# Substitutions in a minibinder against a Gamasina chromo domain-containing protein

A tyrosine on a target helix sat at the heart of the binding site, with a row of mostly hydrophobic side chains running past it to a tryptophan in the following loop. The target was a chromo domain-containing protein from Gamasina, possibly just one domain of it.

Target sequence: MVSAEEKKDELRSDGEKKEKKARGFERGLEAEKILGATDAAGELMFLMKWKDSSDADVVPAKVANVKCPQVVIKYYEERLVWDSSTCGKDKK

Starting minibinder, 87 residues: SEEEEEKALKKAKNKRRNRELFKHIFEALKDIAEANEDDEEVKEFFESVKSEEDILKVIPKLLKKFAKNPEVAELLKRLFKLIKAII

The predicted pose of the binder on its target:
């Protein structure tokens, strides 16, 4: 037996959505912060929180790196554990 | 001393966590540089990287190439600072 499995989210109730569904940066929203990251799909993806929206969605890291590099860099700066001394490479 | 051993263990754990981020940080630096400069020289810089020590030599050259684009240069400097903290 071969079972075909296809992921689909066809919710067609009321039918008031005739517009294309914008996702990620296509929504025209300003990125606020990255909530999480995963590379389980073979490429790094960010869960992006958008300003003025409680919604978050997934964007490719390659896109976020270019579109909102300051948000991405801040995310990494906050996740890196800094040595408080940072006084150079030859500590006594 | 026991205190020095505990500090060393915590430092090693943090270093391992930071190194797991390294790949992604380096890719971000590469993506930003390549998106803001279509020069084959930028691609050649990244293709010449074979080890972590090569990164320390290559990134300063990239920063010089972006000297006329200070906004991009600042982004690359921040990422380079993170990379230096890891390696």
């Amino acid at each position: 037996m071969v079972s075909a499995e296809e992921k689909k989210d066809e919710l067609r109730s009321d039918g008031e959505k005739k517009e294309k569904k914008a996702r990620g940066f296509e929504r025209g929203l300003e990125a606020e912060k990255i909530l999480g990251a995963t590379d389980a799909a073979g490429e790094l993806m960010f869960l992006m929180k958008w300003k003025d929206s409680s919604d978050a969605d997934v964007v490719p890291a390659k896109v976020a790196n270019v579109k909102c590099p300051q948000v991405v860099i801040k995310y990494y700066e906050e996740r890196l554990v800094w040595d408080s001394s940072t006084c150079g490479k030859d500590k006594k | 001393s026991e205190e020095e051993e505990e500090k060393a263990l915590k430092k090693a754990k943090n270093k391992r966590r930071n190194r797991e981020l390294f790949k992604h940080i380096f890719e971000a630096l590469k993506d930003i540089a390549e998106a803001n400069e279509d020069d084959e020289e930028v691609k050649e810089f990244f293709e010449s990287v074979k080890s972590e020590e090569d990164i320390l030599k290559v990134i300063p050259k990239l920063l010089k190439k972006f000297a006329k684009n200070p906004e991009v240069a600042e982004l690359l400097k921040r990422l380079f600072k993170l990379i230096k903290a890891i390696i």

Binder helices 1 and 4 met around that tyrosine, target Y76. Helix 1 reached from target V81 to K62, while helix 4 covered target P69, I73 and W82. All structures and binding effects here came from computation, not measurement.

Each step made substitutions in the template, the best design so far, and was compared with it. Residues belong to the binder unless identified as the target's.

## Step 1: H24N+L79K

H24 in helix 1 rested against target L44 and Y76, and L79 in helix 4 against target I73. The variant ranked worse and was dropped. Both new residues kept those partners, but L75, K81 and L82 lost contact with target I73, W82 and L80, respectively. A charge beside the hydrophobic row may have unsettled helix 4, although neither substitution was tested alone.

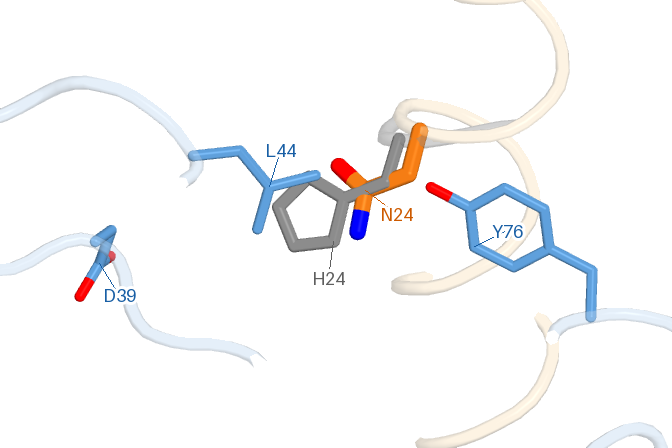
H24N beside target D39, L44 and Y76, with the old side chain gray, the new one orange and target residues blue. Throughout, dashed lines are the polar contacts of just the one model drawn; the text follows the consensus of the predictions, so the two can differ.

## Step 2: E27N+I86V

E27 in helix 1 grazed target K62 and N65, and I86 in helix 4 touched target L80. Predicted affinity was essentially unchanged, so the template stayed. N27 grazed only target N65, and N18 lost some contact with target V81. Valine still reached target L80, suggesting that a smaller hydrophobic group sufficed.

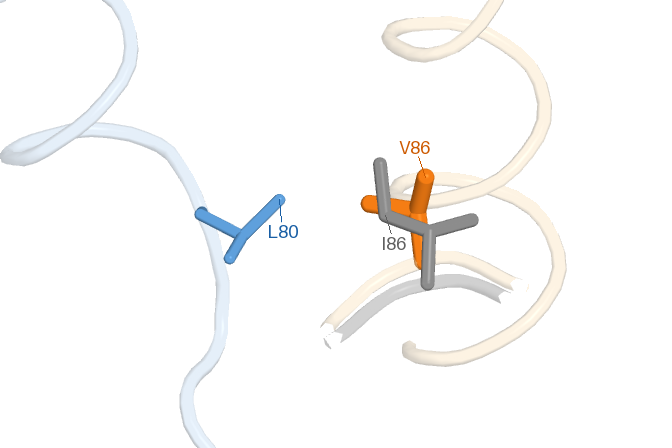
I86V beside target L80.

## Step 3: K15R+H24P+L82M

In helix 1, K15 had no steady target partner and H24 touched target L44 and Y76. L82 in helix 4 sat among target Y76, E77, L80 and W82. This combination ranked better and became the template.

R15 stayed free of the target, P24 touched only target Y76, and M82 kept all of leucine's partners. D31 lay less closely against target N65. Proline can offer a nonpolar ring to a tyrosine, but it usually strains a helix, and the contacts did not explain the gain.

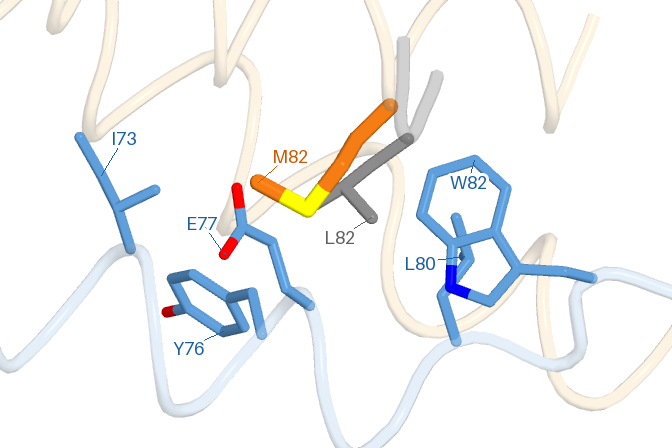
L82M among target I73, Y76, E77, L80 and W82.

## Step 4: I59T+M82L

I59 in helix 3 lay outside the interface, while M82 touched target Y76, E77, L80 and W82. The variant ranked about the same and was not kept. T59 made no steady contact, and L82 retained methionine's partners. Methionine therefore seemed an unlikely source of the previous gain.

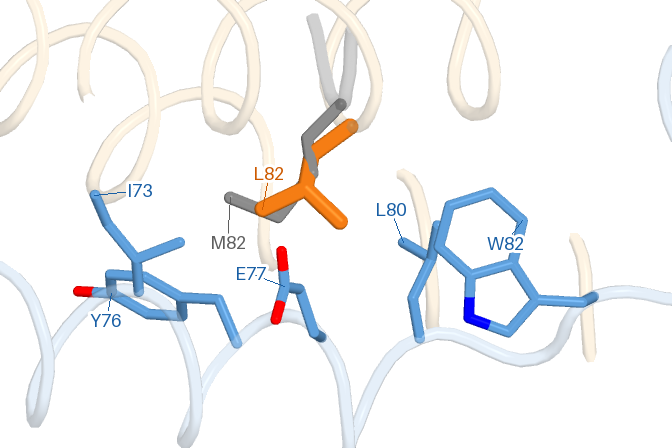
M82L among target I73, Y76, E77, L80 and W82.

## Step 5: N14P+R17L

In helix 1, N14 leaned on target V81, and R17 brushed target R79 and V81. Predicted affinity fell, and the template stood. L17 reached target L80 and V81, but P14 lost its contact, N18 lost its hydrogen bond to the target V81 backbone, and M82 and A85 left target W82. Proline lacks a backbone amide hydrogen and, at this position, may have distorted the helix alongside the target loop.

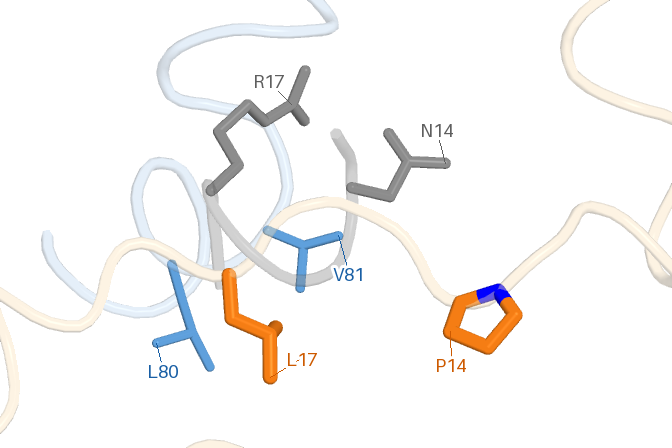
N14P+R17L near target L80 and V81, with the old binder laid onto the new pose.

## Step 6: A28I+D31Y

Further along helix 1, A28 touched target N65, while D31 formed a salt bridge with target K62 and a hydrogen bond to target N65. The pair was predicted to bind worse and was discarded. I28 added target P69 and V72. Y31 lay against target N65 and V66 without either polar bond, and A35 lost target V66. Losing aspartate's bonds plausibly outweighed the added hydrophobic contact.

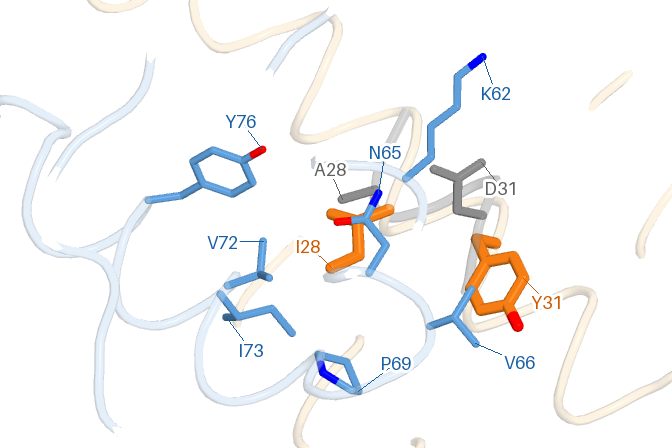
A28I+D31Y near target K62, N65, V66, P69 and V72.

## Step 7: E2N+A28L

E2, at the start of helix 1, had no steady target contact, and A28 reached only target N65. Predicted affinity rose, and both substitutions entered the template.

N2 remained off the interface, whereas L28 spanned target N65, V72, I73 and Y76. D31 also settled back against target N65. The likely explanation was that leucine covered a hydrophobic patch beyond alanine's reach while the neighboring polar bonds survived.

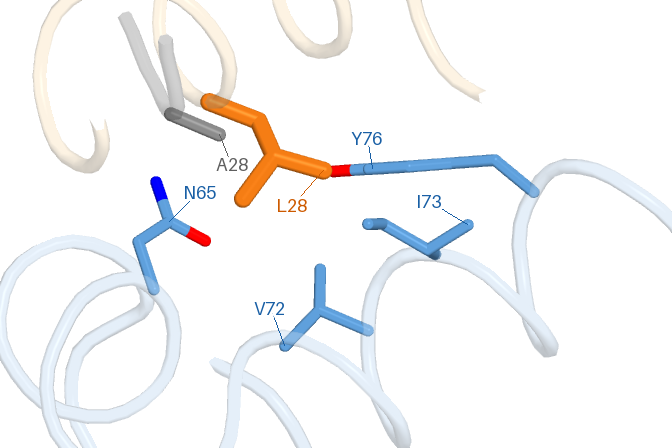
A28L among target N65, V72, I73 and Y76.

## Step 8: R17L+L28I

R17 skimmed target V81, and L28 touched target N65, V72, I73 and Y76. The ranking hardly moved, so the template was retained. L17 had no steady contact, and I28 kept every partner except target I73. Both substitutions appeared tolerable, which pointed toward N14P and D31Y as the liabilities in steps 5 and 6.

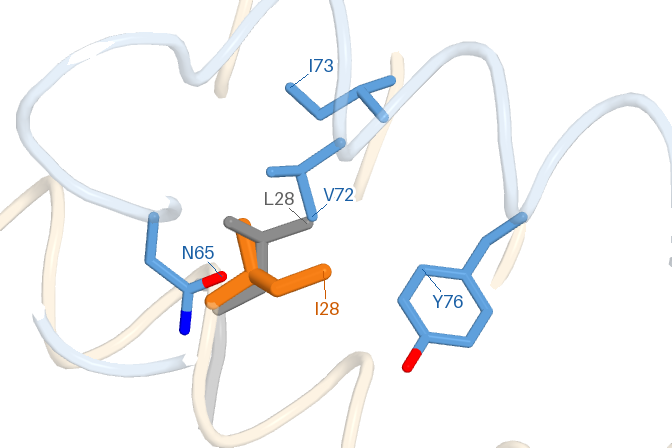
L28I among target N65, V72, I73 and Y76.

## Step 9: N18G+A85N

N18 in helix 1 touched target L80 and hydrogen-bonded to the target V81 backbone. A85 in helix 4 rested on target W82. This design ranked worse and was set aside. G18 only grazed target L80, N85 only grazed target L80 and W82, and K81 lost target W82. Either removing the hydrogen bond or crowding the tryptophan with a polar group could have loosened the modelled hold on the loop.

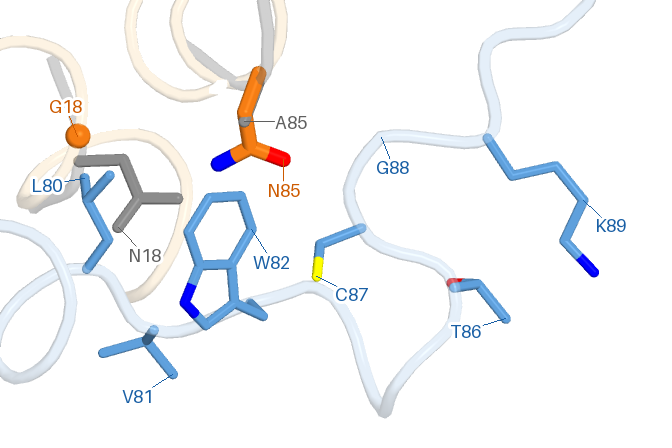
N18G+A85N near target L80, V81 and W82.

## Step 10: K81R+M82L

In helix 4, K81 lay along target W82, and M82 contacted target Y76, E77, L80 and W82. The variant was predicted to bind about equally well and was not adopted. R81 barely reached target W82, and L82 lacked target L80, but E27 gained a salt bridge with target K62. These small changes may have offset one another.

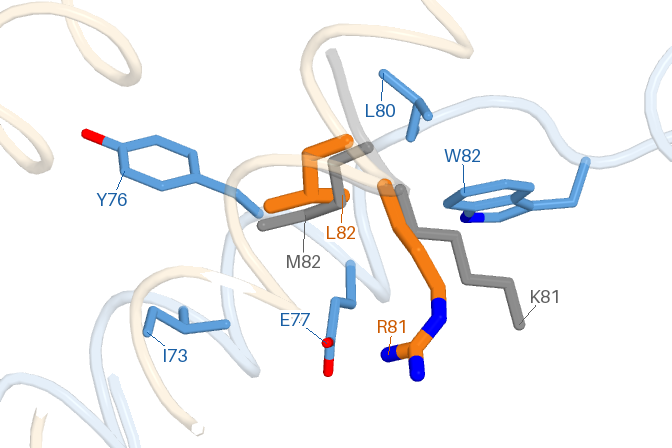
K81R+M82L near target Y76, E77, L80 and W82.

## Step 11: R17V+I32L

In helix 1, R17 brushed target V81 and I32 sat against target P69. Predicted affinity held steady, as did the template. V17 brushed target R79, L32 kept target P69, and M82 added target I73. The target's proline ring seemed to accept either aliphatic shape.

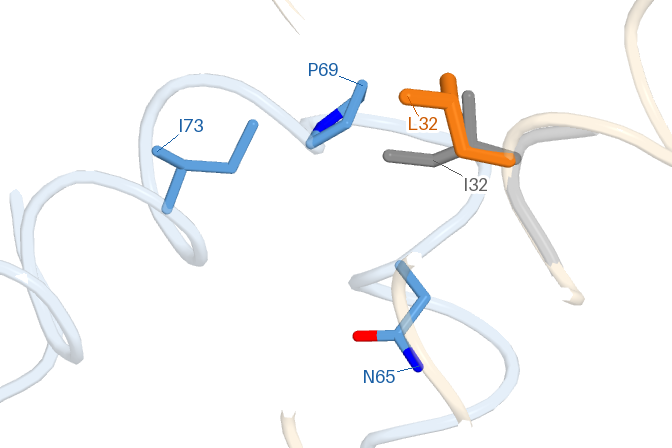
I32L near target N65, P69 and I73.

## Step 12: E37D+L75Y

E37, in a loop, had no steady target partner, while L75 in helix 4 covered target P69, Q70 and I73. The result ranked level with the template and did not replace it. D37 stayed off the interface, and Y75 covered the same residues as leucine, so the larger ring apparently added little.

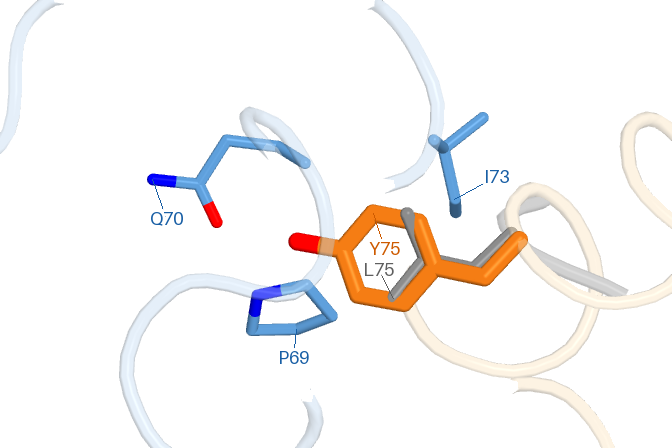
L75Y beside target P69, Q70 and I73.

## Step 13: P24R+L28N+M82L

All three original residues touched target Y76. L28 also reached target N65, V72 and I73, and M82 reached target E77, L80 and W82. Predicted affinity was lower, and the variant was dropped. R24 added target L44, but N28 lost target V72 and I73, and L82 lost target L80. A polar asparagine probably suited the hydrophobic patch poorly, although removing P24 may also have mattered.

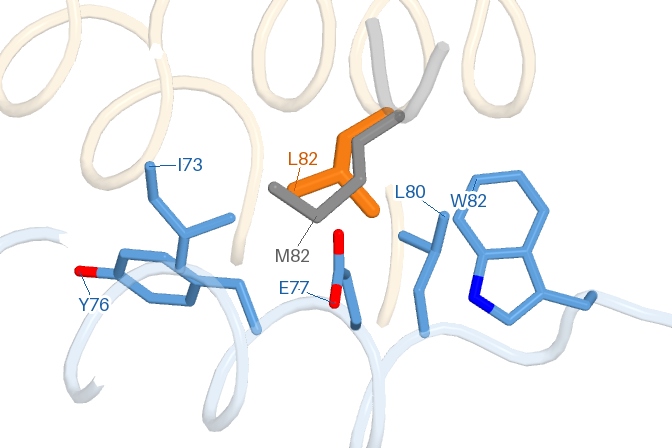
M82L among target I73, Y76, E77, L80 and W82.

## Step 14: R17D+L21M+L28E

Along helix 1, R17 grazed target V81, L21 touched target Y76, R79 and L80, and L28 covered target N65, V72, I73 and Y76. The variant ranked far worse and was rejected. It could not be placed reliably on the target, so its contacts were unknown. The cost of burying a carboxylate at position 28 was a plausible cause, but the other substitutions could have contributed.

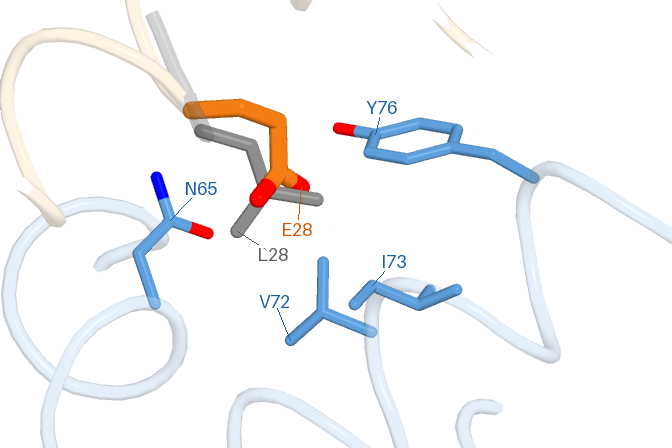
L28E near target N65, V72, I73 and Y76, with the variant laid onto the earlier design's pose.

## Step 15: L28G+R78Q

L28 covered the patch around target V72, while R78 in helix 4 touched target I73 and formed a salt bridge with target E77. Predicted affinity fell, leaving the template in place. G28 scarcely reached target N65, and Q78 kept target I73 without the bridge. New contacts from D31 to target K62 and M82 to target I73 apparently could not repay the combined loss of hydrophobic cover and charge pairing.

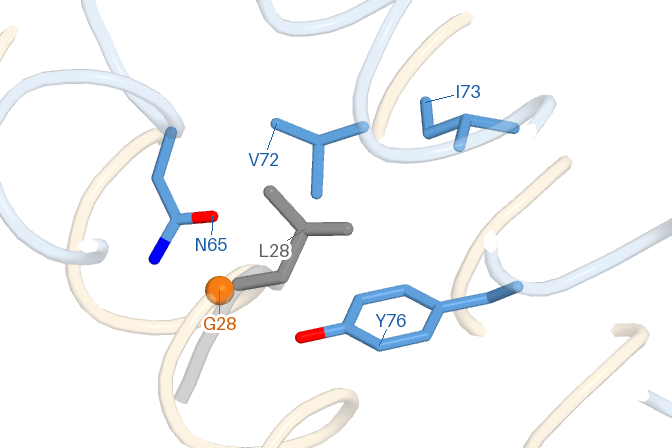
L28G near target N65, V72, I73 and Y76.

## Step 16: L21V+P24H+K84A

L21 touched target Y76, R79 and L80, P24 touched target Y76, and K84 in helix 4 had no steady partner. The design was predicted to bind worse and was not kept. V21 retained only target Y76, H24 regained target L44, and A84 made no steady contact. Valine was probably too short to span leucine's site, though the loss of P24 again complicated the reading.

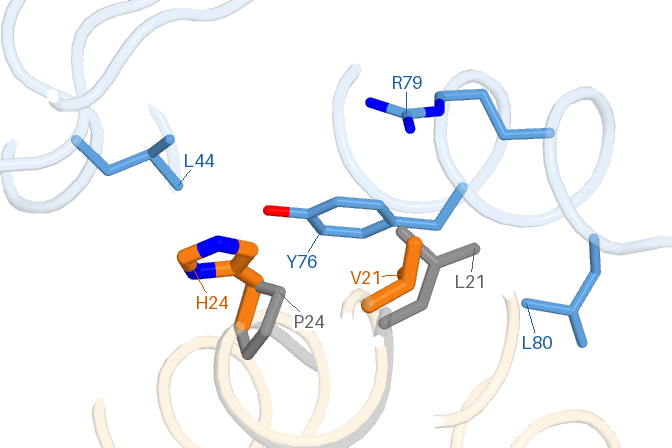
L21V+P24H near target L44, Y76, R79 and L80.

## Step 17: R15K+K84R

Neither R15 in helix 1 nor K84 in helix 4 contacted the target steadily. Predicted affinity was similar, and the template remained. The new residues also lacked steady partners, although M82 added target I73. With the reversions at 15 and 82 each looking neutral, H24P became the likeliest source of the gain in step 3, though it was never isolated.

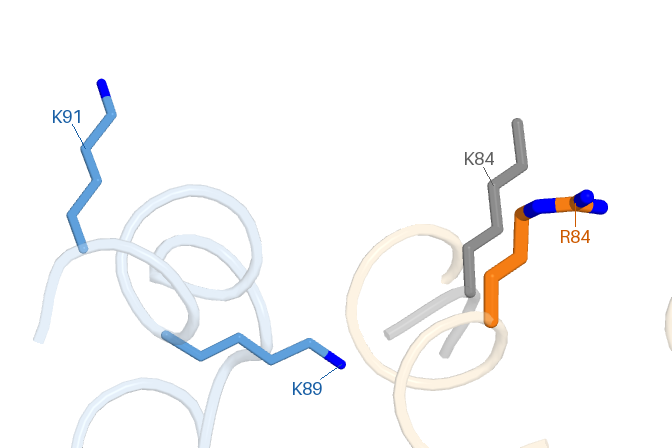
K84R with target K89 and K91.

## Step 18: E27M+L79I+K84R

E27 lightly touched target K62 and N65, L79 rested on target I73, and K84 had no steady contact. The variant ranked about the same and was not carried forward. M27 grazed target N65, R84 stayed free, and both I79 and M82 touched target I73. Unlike the lysine in step 1, isoleucine kept position 79 hydrophobic, which may explain why it was tolerated.

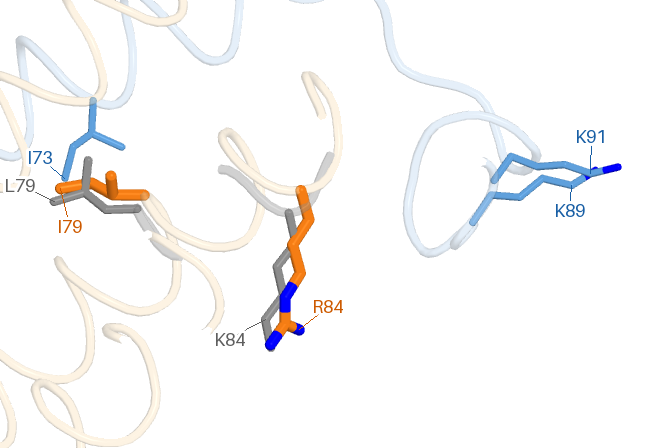
L79I+K84R with target I73, K89 and K91.

## The final design: E2N+K15R+H24P+A28L+L82M

The template from step 7 was the best overall. It ranked better than the starting design, and its interface was predicted with confidence.

Final sequence: SNEEEEKALKKAKNRRRNRELFKPIFELLKDIAEANEDDEEVKEFFESVKSEEDILKVIPKLLKKFAKNPEVAELLKRLFKMIKAII

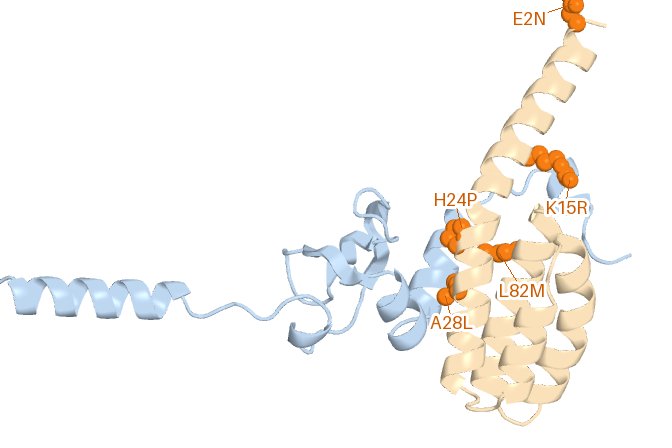
The whole final complex, with the target pale blue, the binder pale orange and side chains that differ from the start as orange spheres.

## What this target wanted from a binder

The predictions favored hydrophobic cover around target V72, I73, Y76 and L80. The clearest case was position 28, where leucine or isoleucine served, while variants carrying glycine, asparagine or glutamate ranked worse. L21 and P24 were favored beside target Y76, on less direct evidence. Other positions allowed some choice: isoleucine or leucine at 32 and 79, leucine or tyrosine at 75, leucine or methionine at 82, and isoleucine or valine at 86.

Around this core, the predictions favored keeping N18 bonded to the target V81 backbone, D31 paired with target K62 and N65, R78 paired with target E77, and a small A85 against target W82. They disfavored designs with proline at 14, charge at 28 or 79, or hydrophobic bulk gained at the expense of those polar bonds. Because substitutions always came in groups, each single-position preference remained an inference.